Side-chain swaps in a minibinder against a Pseudomonas GGDEF domain

The target was a GGDEF domain-containing protein from Pseudomonas aeruginosa. The site spanned helices, nearby loops and part of a strand, mixing arginines with nonpolar side chains.

Target sequence: AYQQQLPEMAYRDPLTGLGNRKAFDEQLGQALLRAGSGGSELALLYLDLDRFKEVNDRFGHDIGDALLRTVAERVRSTLRQPDKAYRLGGDEFAVLLEDSQENNPQRLAERLLAALVQPIALNGERIDFVTPSIGIALYPRHAGDAEGLVRAADSAMYQAKRQRNHYCLYQAPA

The starting minibinder had 82 residues: QSVEELLEEYADNPEELLDLMSPEDILRLRETEEGQQLLSLMLKMIKALDEMDSDPEARERLERYQREFKEVIRRYIERQRQ

Backbone model:
Amino acid sequence: AYQQQLPEMAYRDPLTGLGNRKAFDEQLGQALLRAGSGGSELALLYLDLDRFKEVNDRFGHDIGDALLRTVAERVRSTLRQPDKAYRLGGDEFAVLLEDSQENNPQRLAERLLAALVQPIALNGERIDFVTPSIGIALYPRHAGDAEGLVRAADSAMYQAKRQRNHYCLYQAPA
Amino acid sequence: QSVEELLEEYADNPEELLDLMSPEDILRLRETEEGQQLLSLMLKMIKALDEMDSDPEARERLERYQREFKEVIRRYIERQRQ
Repeated sequence: AYQQQLPEMAYRDPLTGLGNRKAFDEQLGQALLRAGSGGSELALLYLDLDRFKEVNDRFGHDIGDALLRTVAERVRSTLRQPDKAYRLGGDEFAVLLEDSQENNPQRLAERLLAALVQPIALNGERIDFVTPSIGIALYPRHAGDAEGLVRAADSAMYQAKRQRNHYCLYQAPA
Repeated sequence: QSVEELLEEYADNPEELLDLMSPEDILRLRETEEGQQLLSLMLKMIKALDEMDSDPEARERLERYQREFKEVIRRYIERQRQ
């Protein structure tokens, strides 16, 4: 019962309670091993908050931090397995969806869009302009390893950010 | 097909309703209290459906959310016509 503080600090984001980047990196590796050995598909969803800098600029860091906590709670509530969500830093989040052939990642992205566009009331302020941008990449379809999968999800997320309030499934360059 | 038409046609099938809504439809719902309630209720119905196998109270929650959802749809559509 002792192993308390250090392991959790090593794997948890202190602001949101989601897994941190270290947890994400390790769990992505484990998920890929499981998917490879089982012949199943894994989806990686990368998520970024449109106009998050504007929240900090207009309302200050305390409200920005409270917004990130609310976003994390909504992500957690949307997931069937809430421990598969991670905050990578700033306003960037990741979700691992194992067995994505049976758990449709585009439907998950749609649920995340619906949850995260809802206005957030914080300390008398109403923040109603934040939307997510989500990139989706699939193992093994889009990449054969962790580094490739992360690059593909990031590329899809970047494309989604050009439109804002959007998700994109990775498409390899022609 | 307008978001109003989708809401009327797919009120009993929240997963398909969400599949058919564009990101712009979702933003339009965000603009009103009724639309925000619709988004929240859709997500609650989907979660209750996911919980049917593991939570004996999930069916009762789903039925309650479905009744609320249909009532809010009527208010949303009526408000949009004003």

All structures were modelled, and the effect of each swap on binding was computed rather than measured. Each round changed the reference, meaning the best design up to that point.

Round 1 swapped binder proline 23 to aspartate, which was predicted to destabilize the complex severely. In helix 3, Pro23 had rested against target Asn165 and hydrogen-bonded to it through the backbone. The variant could not be placed reliably, but a negative charge may have been costly to bury against that loop.

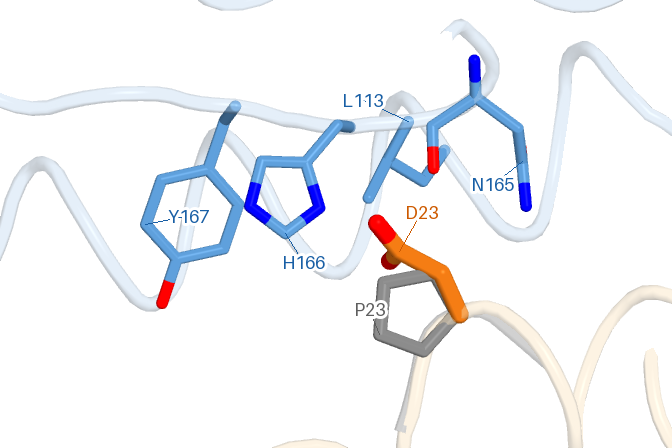
Proline 23 (gray) to aspartate (orange), overlaid on the earlier pose, with target Leu113, Asn165, His166 and Tyr167 in blue. Throughout, dashed lines are the polar contacts of just the one model drawn; the text counts only contacts that most of the models share.

Round 2, glutamate 15 to lysine in binder helix 2, was computed to be very unfavorable. Glu15 had only grazed target Arg80, Arg107 and Arg111, yet lysine left the binding mode uncertain. Charges act at a distance, so repulsion from those arginines was a likely cause.

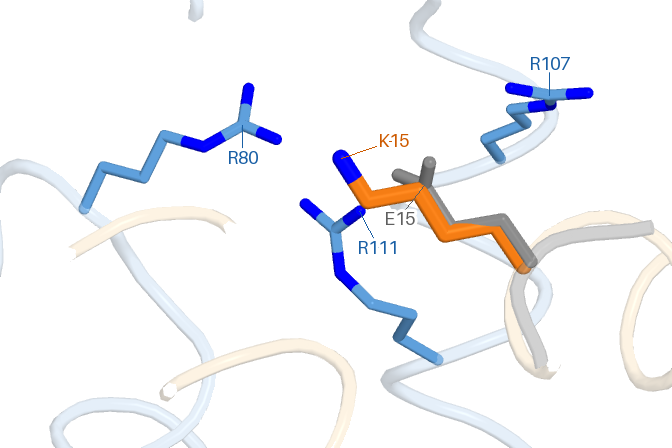
Glutamate 15 to lysine, overlaid on the earlier pose, near target Arg80, Arg107 and Arg111.

In round 3, changing binder aspartate 19 to leucine was predicted to destabilize the complex. Asp19, in helix 2, had formed a salt bridge with target Arg107 while sitting near the like-charged Glu110. Leucine gave no dependable pose, perhaps because it offered neither residue a polar partner.

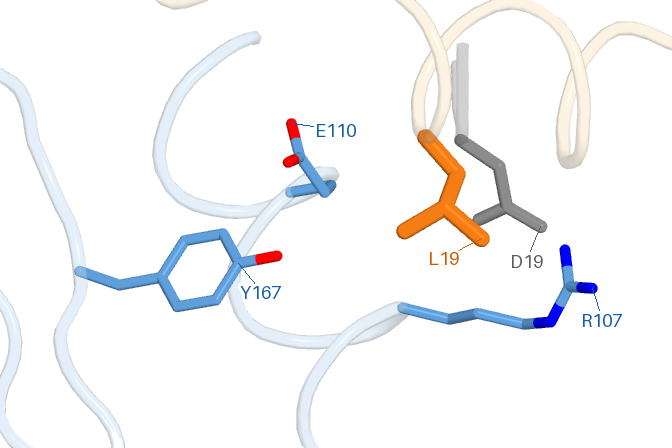
Aspartate 19 to leucine, with target Arg107, Glu110 and Tyr167.

Round 4 took binder leucine 43 to isoleucine, with a strongly unfavorable computed result. From helix 4, Leu43 had packed against target Arg111, Ala114 and Ala115. The variant's position was unresolved, though branching closer to the backbone may have spoiled that fit.

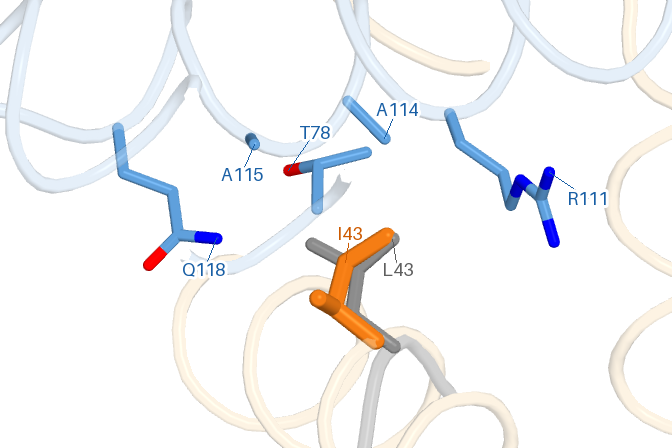
Leucine 43 to isoleucine, with target Arg111, Ala114 and Ala115.

Round 5 tried binder leucine 43 to glutamine, which was computed to be unfavorable. No trustworthy arrangement emerged. A polar amide presumably suited the target's alanine methyl groups less well than leucine had.

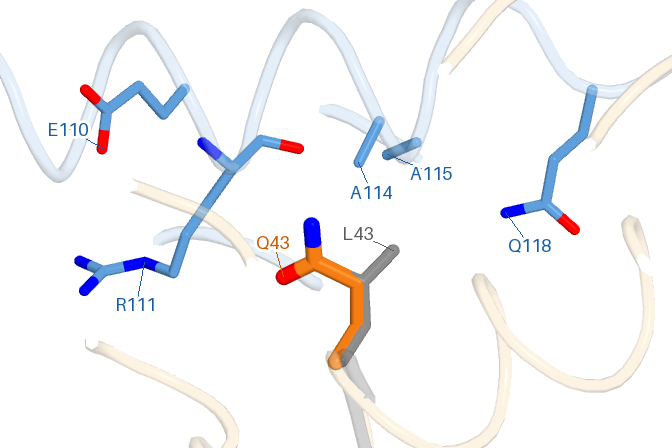
Leucine 43 to glutamine, overlaid on the earlier pose, beside target Arg111, Ala114 and Ala115.

Round 6 swapped binder proline 23 to glutamine, which was predicted to stabilize the complex and became part of the reference. Gln23 kept contact with target Asn165, reached Leu113, His166 and Tyr167, and hydrogen-bonded to the backbones of His166 and Tyr167. Its longer, neutral side chain can donate hydrogen bonds, which may explain the contrast with aspartate. Elsewhere, binder Glu16 gained a salt bridge to target Arg107, while binder Leu27 and Arg30 lost their packing against target Asn165 and Pro119, respectively.

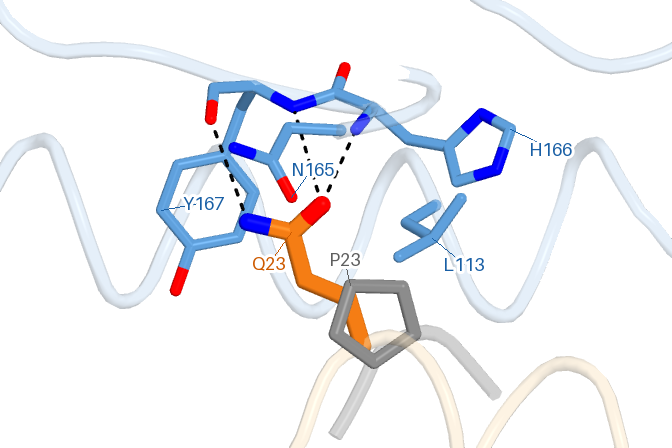
Proline 23 to glutamine, with target Leu113, Asn165, His166 and Tyr167.

In round 7, binder leucine 18 to histidine was predicted to be highly destabilizing. Leu18, in helix 2, had lain against target Glu110, Arg111 and Ala114. The variant had no clear placement, and a polar ring was probably a poor substitute against alanine and the carbon stems of the charged residues.

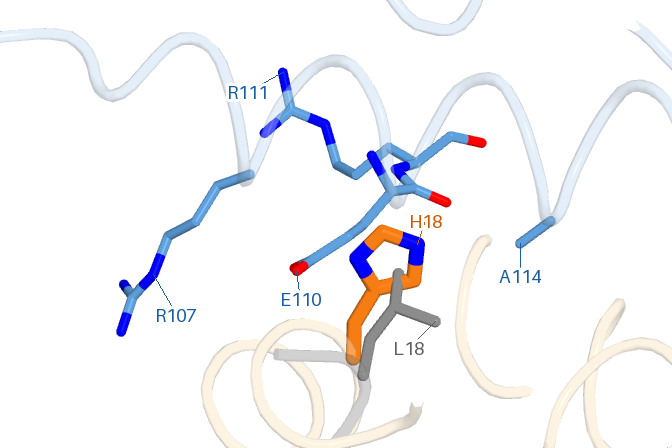
Leucine 18 to histidine, overlaid on the earlier pose, near target Glu110, Arg111 and Ala114.

Round 8 shortened binder glutamate 15 to aspartate and was computed to be unfavorable. In the current reference, Glu15 formed salt bridges with target Arg80 and Arg111. Asp15 kept only Arg111, plausibly for lack of reach. Binder Asp50 gained a bridge to that same arginine, but binder Glu16 lost its bridge to target Arg107.

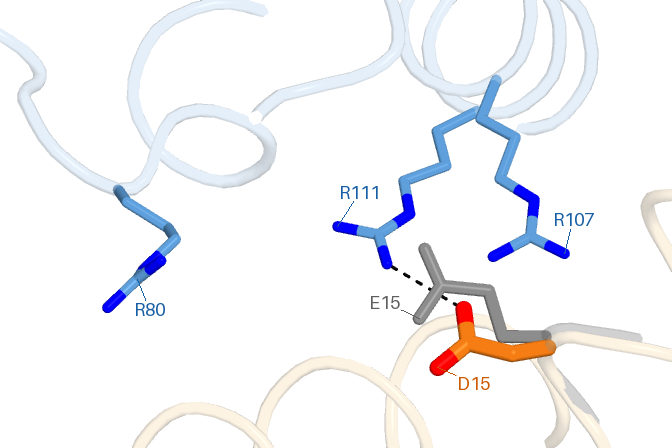
Glutamate 15 to aspartate, with target Arg80, Arg107 and Arg111.

Round 9, arginine 30 to lysine in binder helix 3, was predicted to destabilize the complex greatly. Arg30 had leaned on target Val117 and hydrogen-bonded to the backbones of Val117, Asp128 and Val130. Lysine preserved the charge but yielded no reliable pose, suggesting that arginine's spread of hydrogen-bond donors mattered.

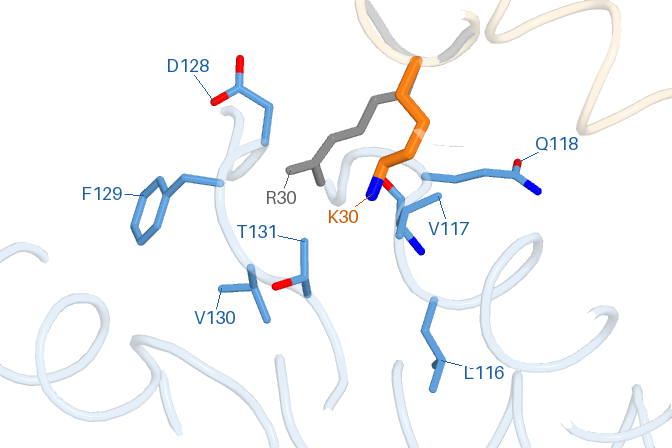
Arginine 30 to lysine, overlaid on the earlier pose, with target Val117, Asp128 and Val130.

For round 10, binder isoleucine 26 went to threonine, a swap computed to be very unfavorable. Ile26, also in helix 3, had covered target Leu113 and Ala114. The new contacts were uncertain, but the smaller, more polar threonine probably covered that patch poorly.

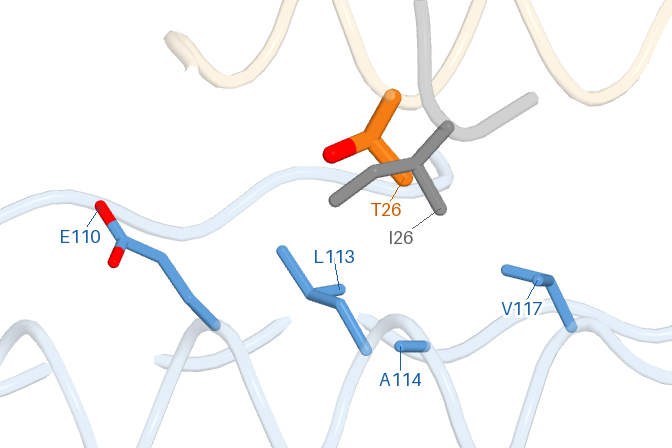
Isoleucine 26 to threonine, with target Leu113, Ala114 and Val117.

Round 11 changed binder arginine 30 to histidine, and the predicted destabilization was large. The binder found no convincing placement. Histidine was likely too short to reach the target backbone as arginine had.

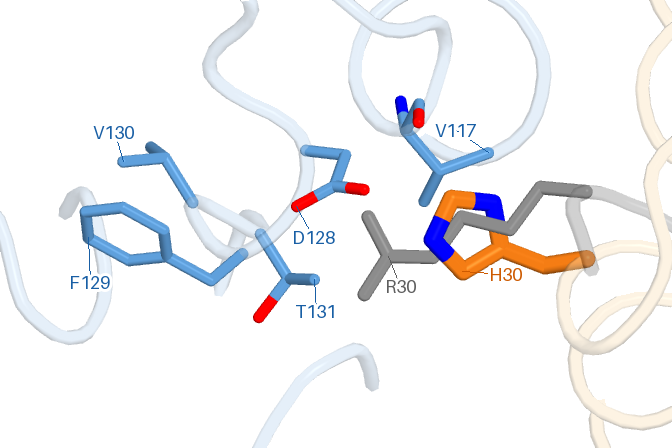
Arginine 30 to histidine, near target Val117, Asp128 and Val130.

Round 12, binder arginine 30 to tyrosine, was also computed to be strongly unfavorable, with the pose again in doubt. Tyrosine is longer than histidine, but its hydroxyl presumably could not replace arginine's network of bonds to the target backbone.

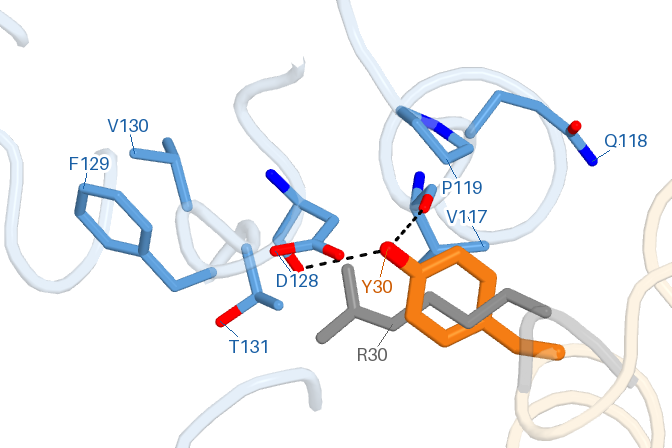
Arginine 30 to tyrosine, near target Val117, Pro119, Asp128 and Val130.

In round 13, binder glutamine 36 to asparagine was predicted to destabilize the complex sharply. Gln36, in helix 4, had touched target Pro119 and hydrogen-bonded to Arg126. No dependable model resulted, although an amide on a chain one carbon shorter may simply have fallen out of range.

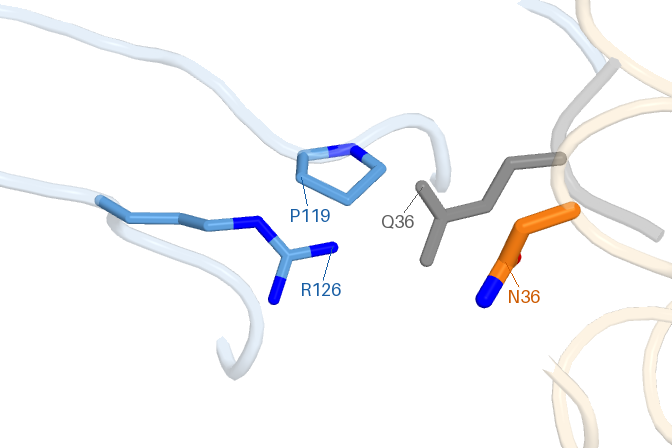
Glutamine 36 to asparagine, with target Pro119 and Arg126.

Round 14 took binder aspartate 19 to proline and was computed to be highly unfavorable. The variant could not be positioned with confidence. Proline cannot form the salt bridge to target Arg107, and it may also have distorted helix 2.

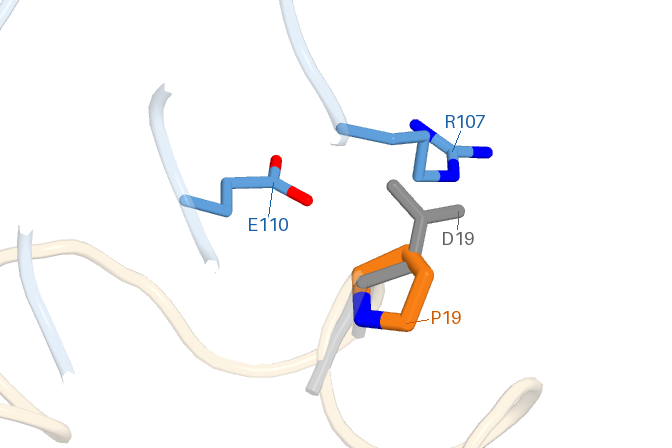
Aspartate 19 to proline, beside target Arg107 and Glu110.

Round 15 took binder aspartate 19 to histidine, which was computed to be favorable and was carried forward. His19 packed against target Arg107 and Glu110 and hydrogen-bonded to the latter. Turning a repulsion into a hydrogen bond apparently outweighed losing the salt bridge. Binder Lys47 also gained packing against target Ser77. Meanwhile, binder Leu18 lost contact with target Glu110, and binder Gln23 lost its hydrogen bond to target His166 and its packing against Tyr167.

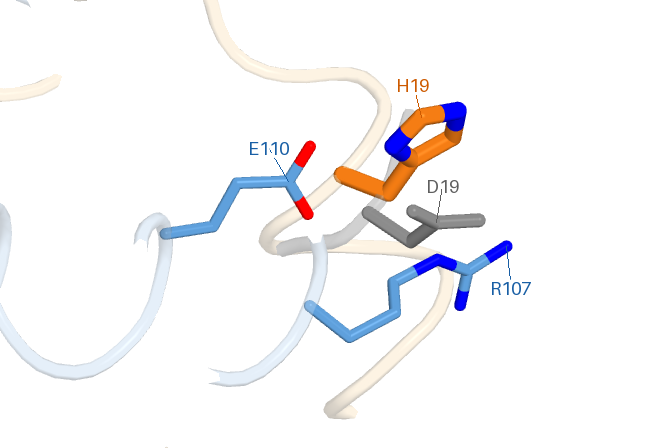
Aspartate 19 to histidine, beside target Arg107 and Glu110.

In round 16, binder histidine 19 to asparagine was predicted to destabilize the complex. Asn19 still touched target Arg107 but no longer engaged Glu110. The previous round's contact changes at binder Leu18, Gln23 and Lys47 all reversed as well. The bond to Glu110 therefore seemed a likely part of histidine's advantage, beyond merely removing a negative charge.

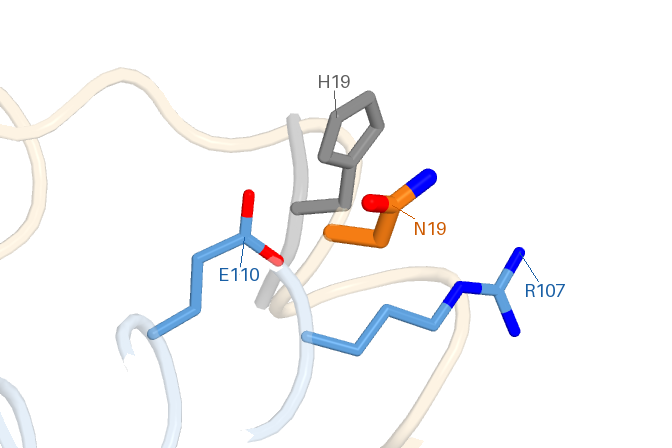
Histidine 19 to asparagine, with target Arg107 and Glu110.

Round 17, leucine 39 to isoleucine in binder helix 4, was predicted to stabilize the complex and joined the reference. Leu39 had contacted target Gln118, and Ile39 reached Ala114 too. Binder Gln36 gained a backbone hydrogen bond to Gln118, while binder Leu43 gave up its contact with Ala114. Isoleucine's branching appeared to fit here, in contrast to the same swap at position 43.

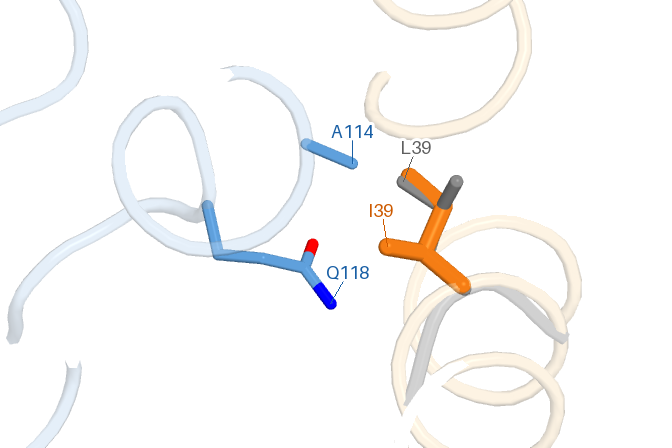
Leucine 39 to isoleucine, with target Ala114 and Gln118.

Round 18 swapped binder leucine 43 to tyrosine, with a very unfavorable computed outcome. Leu43 had rested on target Arg111 and Ala115, whereas Tyr43 met Ala114, Ala115 and Gln118 in a shifted pose, probably forced by the ring's bulk. Binder Glu16 lost its salt bridge to target Arg107, binder His19 its packing there, and binder Leu18 its contact with target Arg111. Binder Glu15 also approached the like-charged target Glu110. New contacts from Leu18 to target Leu113 and from His19 to target Tyr167 evidently did not compensate.

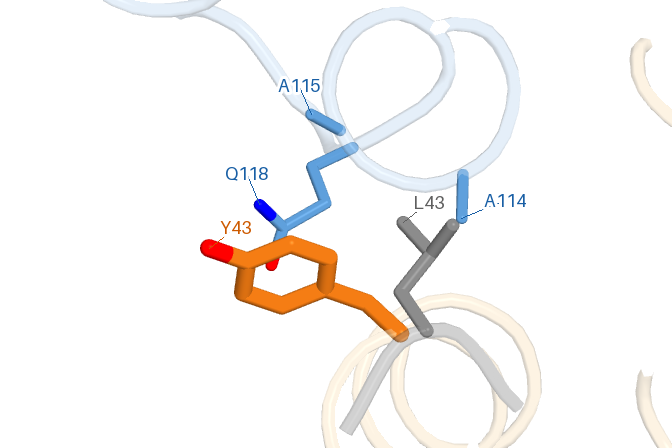
Leucine 43 to tyrosine, with the old binder overlaid on the new pose, near target Ala114, Ala115 and Gln118.

The best design came from round 17 and combined proline 23 to glutamine, aspartate 19 to histidine and leucine 39 to isoleucine. It was computed to be far more favorable than the start, with a confidently predicted interface.

Final sequence: QSVEELLEEYADNPEELLHLMSQEDILRLRETEEGQQLISLMLKMIKALDEMDSDPEARERLERYQREFKEVIRRYIERQRQ

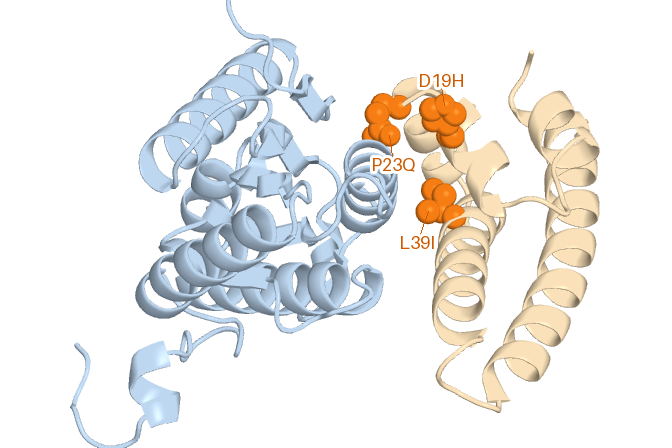
The final complex, with the target pale blue, the binder pale orange and the side chains that differ from the start as orange spheres.

For this target, the predictions favored closely fitting aliphatic side chains over the helix from Arg111 to Ala115, supplied by binder Leu18, Ile26, Ile39 and Leu43. Around them, they favored polar groups with enough reach: binder His19 for target Arg107 and Glu110, Gln23 for the target's Asn165 loop, Arg30 for the target backbone at Val117 and Asp128, and Gln36 beside target Gln118 and Pro119. Near the target's arginines, glutamate was preferred at binder position 15. Binder Glu16, Ile46, Lys47 and Asp50 also made contacts but were never varied.

On the binder, the predictions argued against polar replacements at 18, 26 and 43, early branching or a bulky ring at 43, lysine at 15, aspartate at 23, and leucine or proline at 19. Conservative swaps called for care too, since shortening Glu15 or Gln36 and exchanging Arg30 for lysine were all predicted to weaken binding.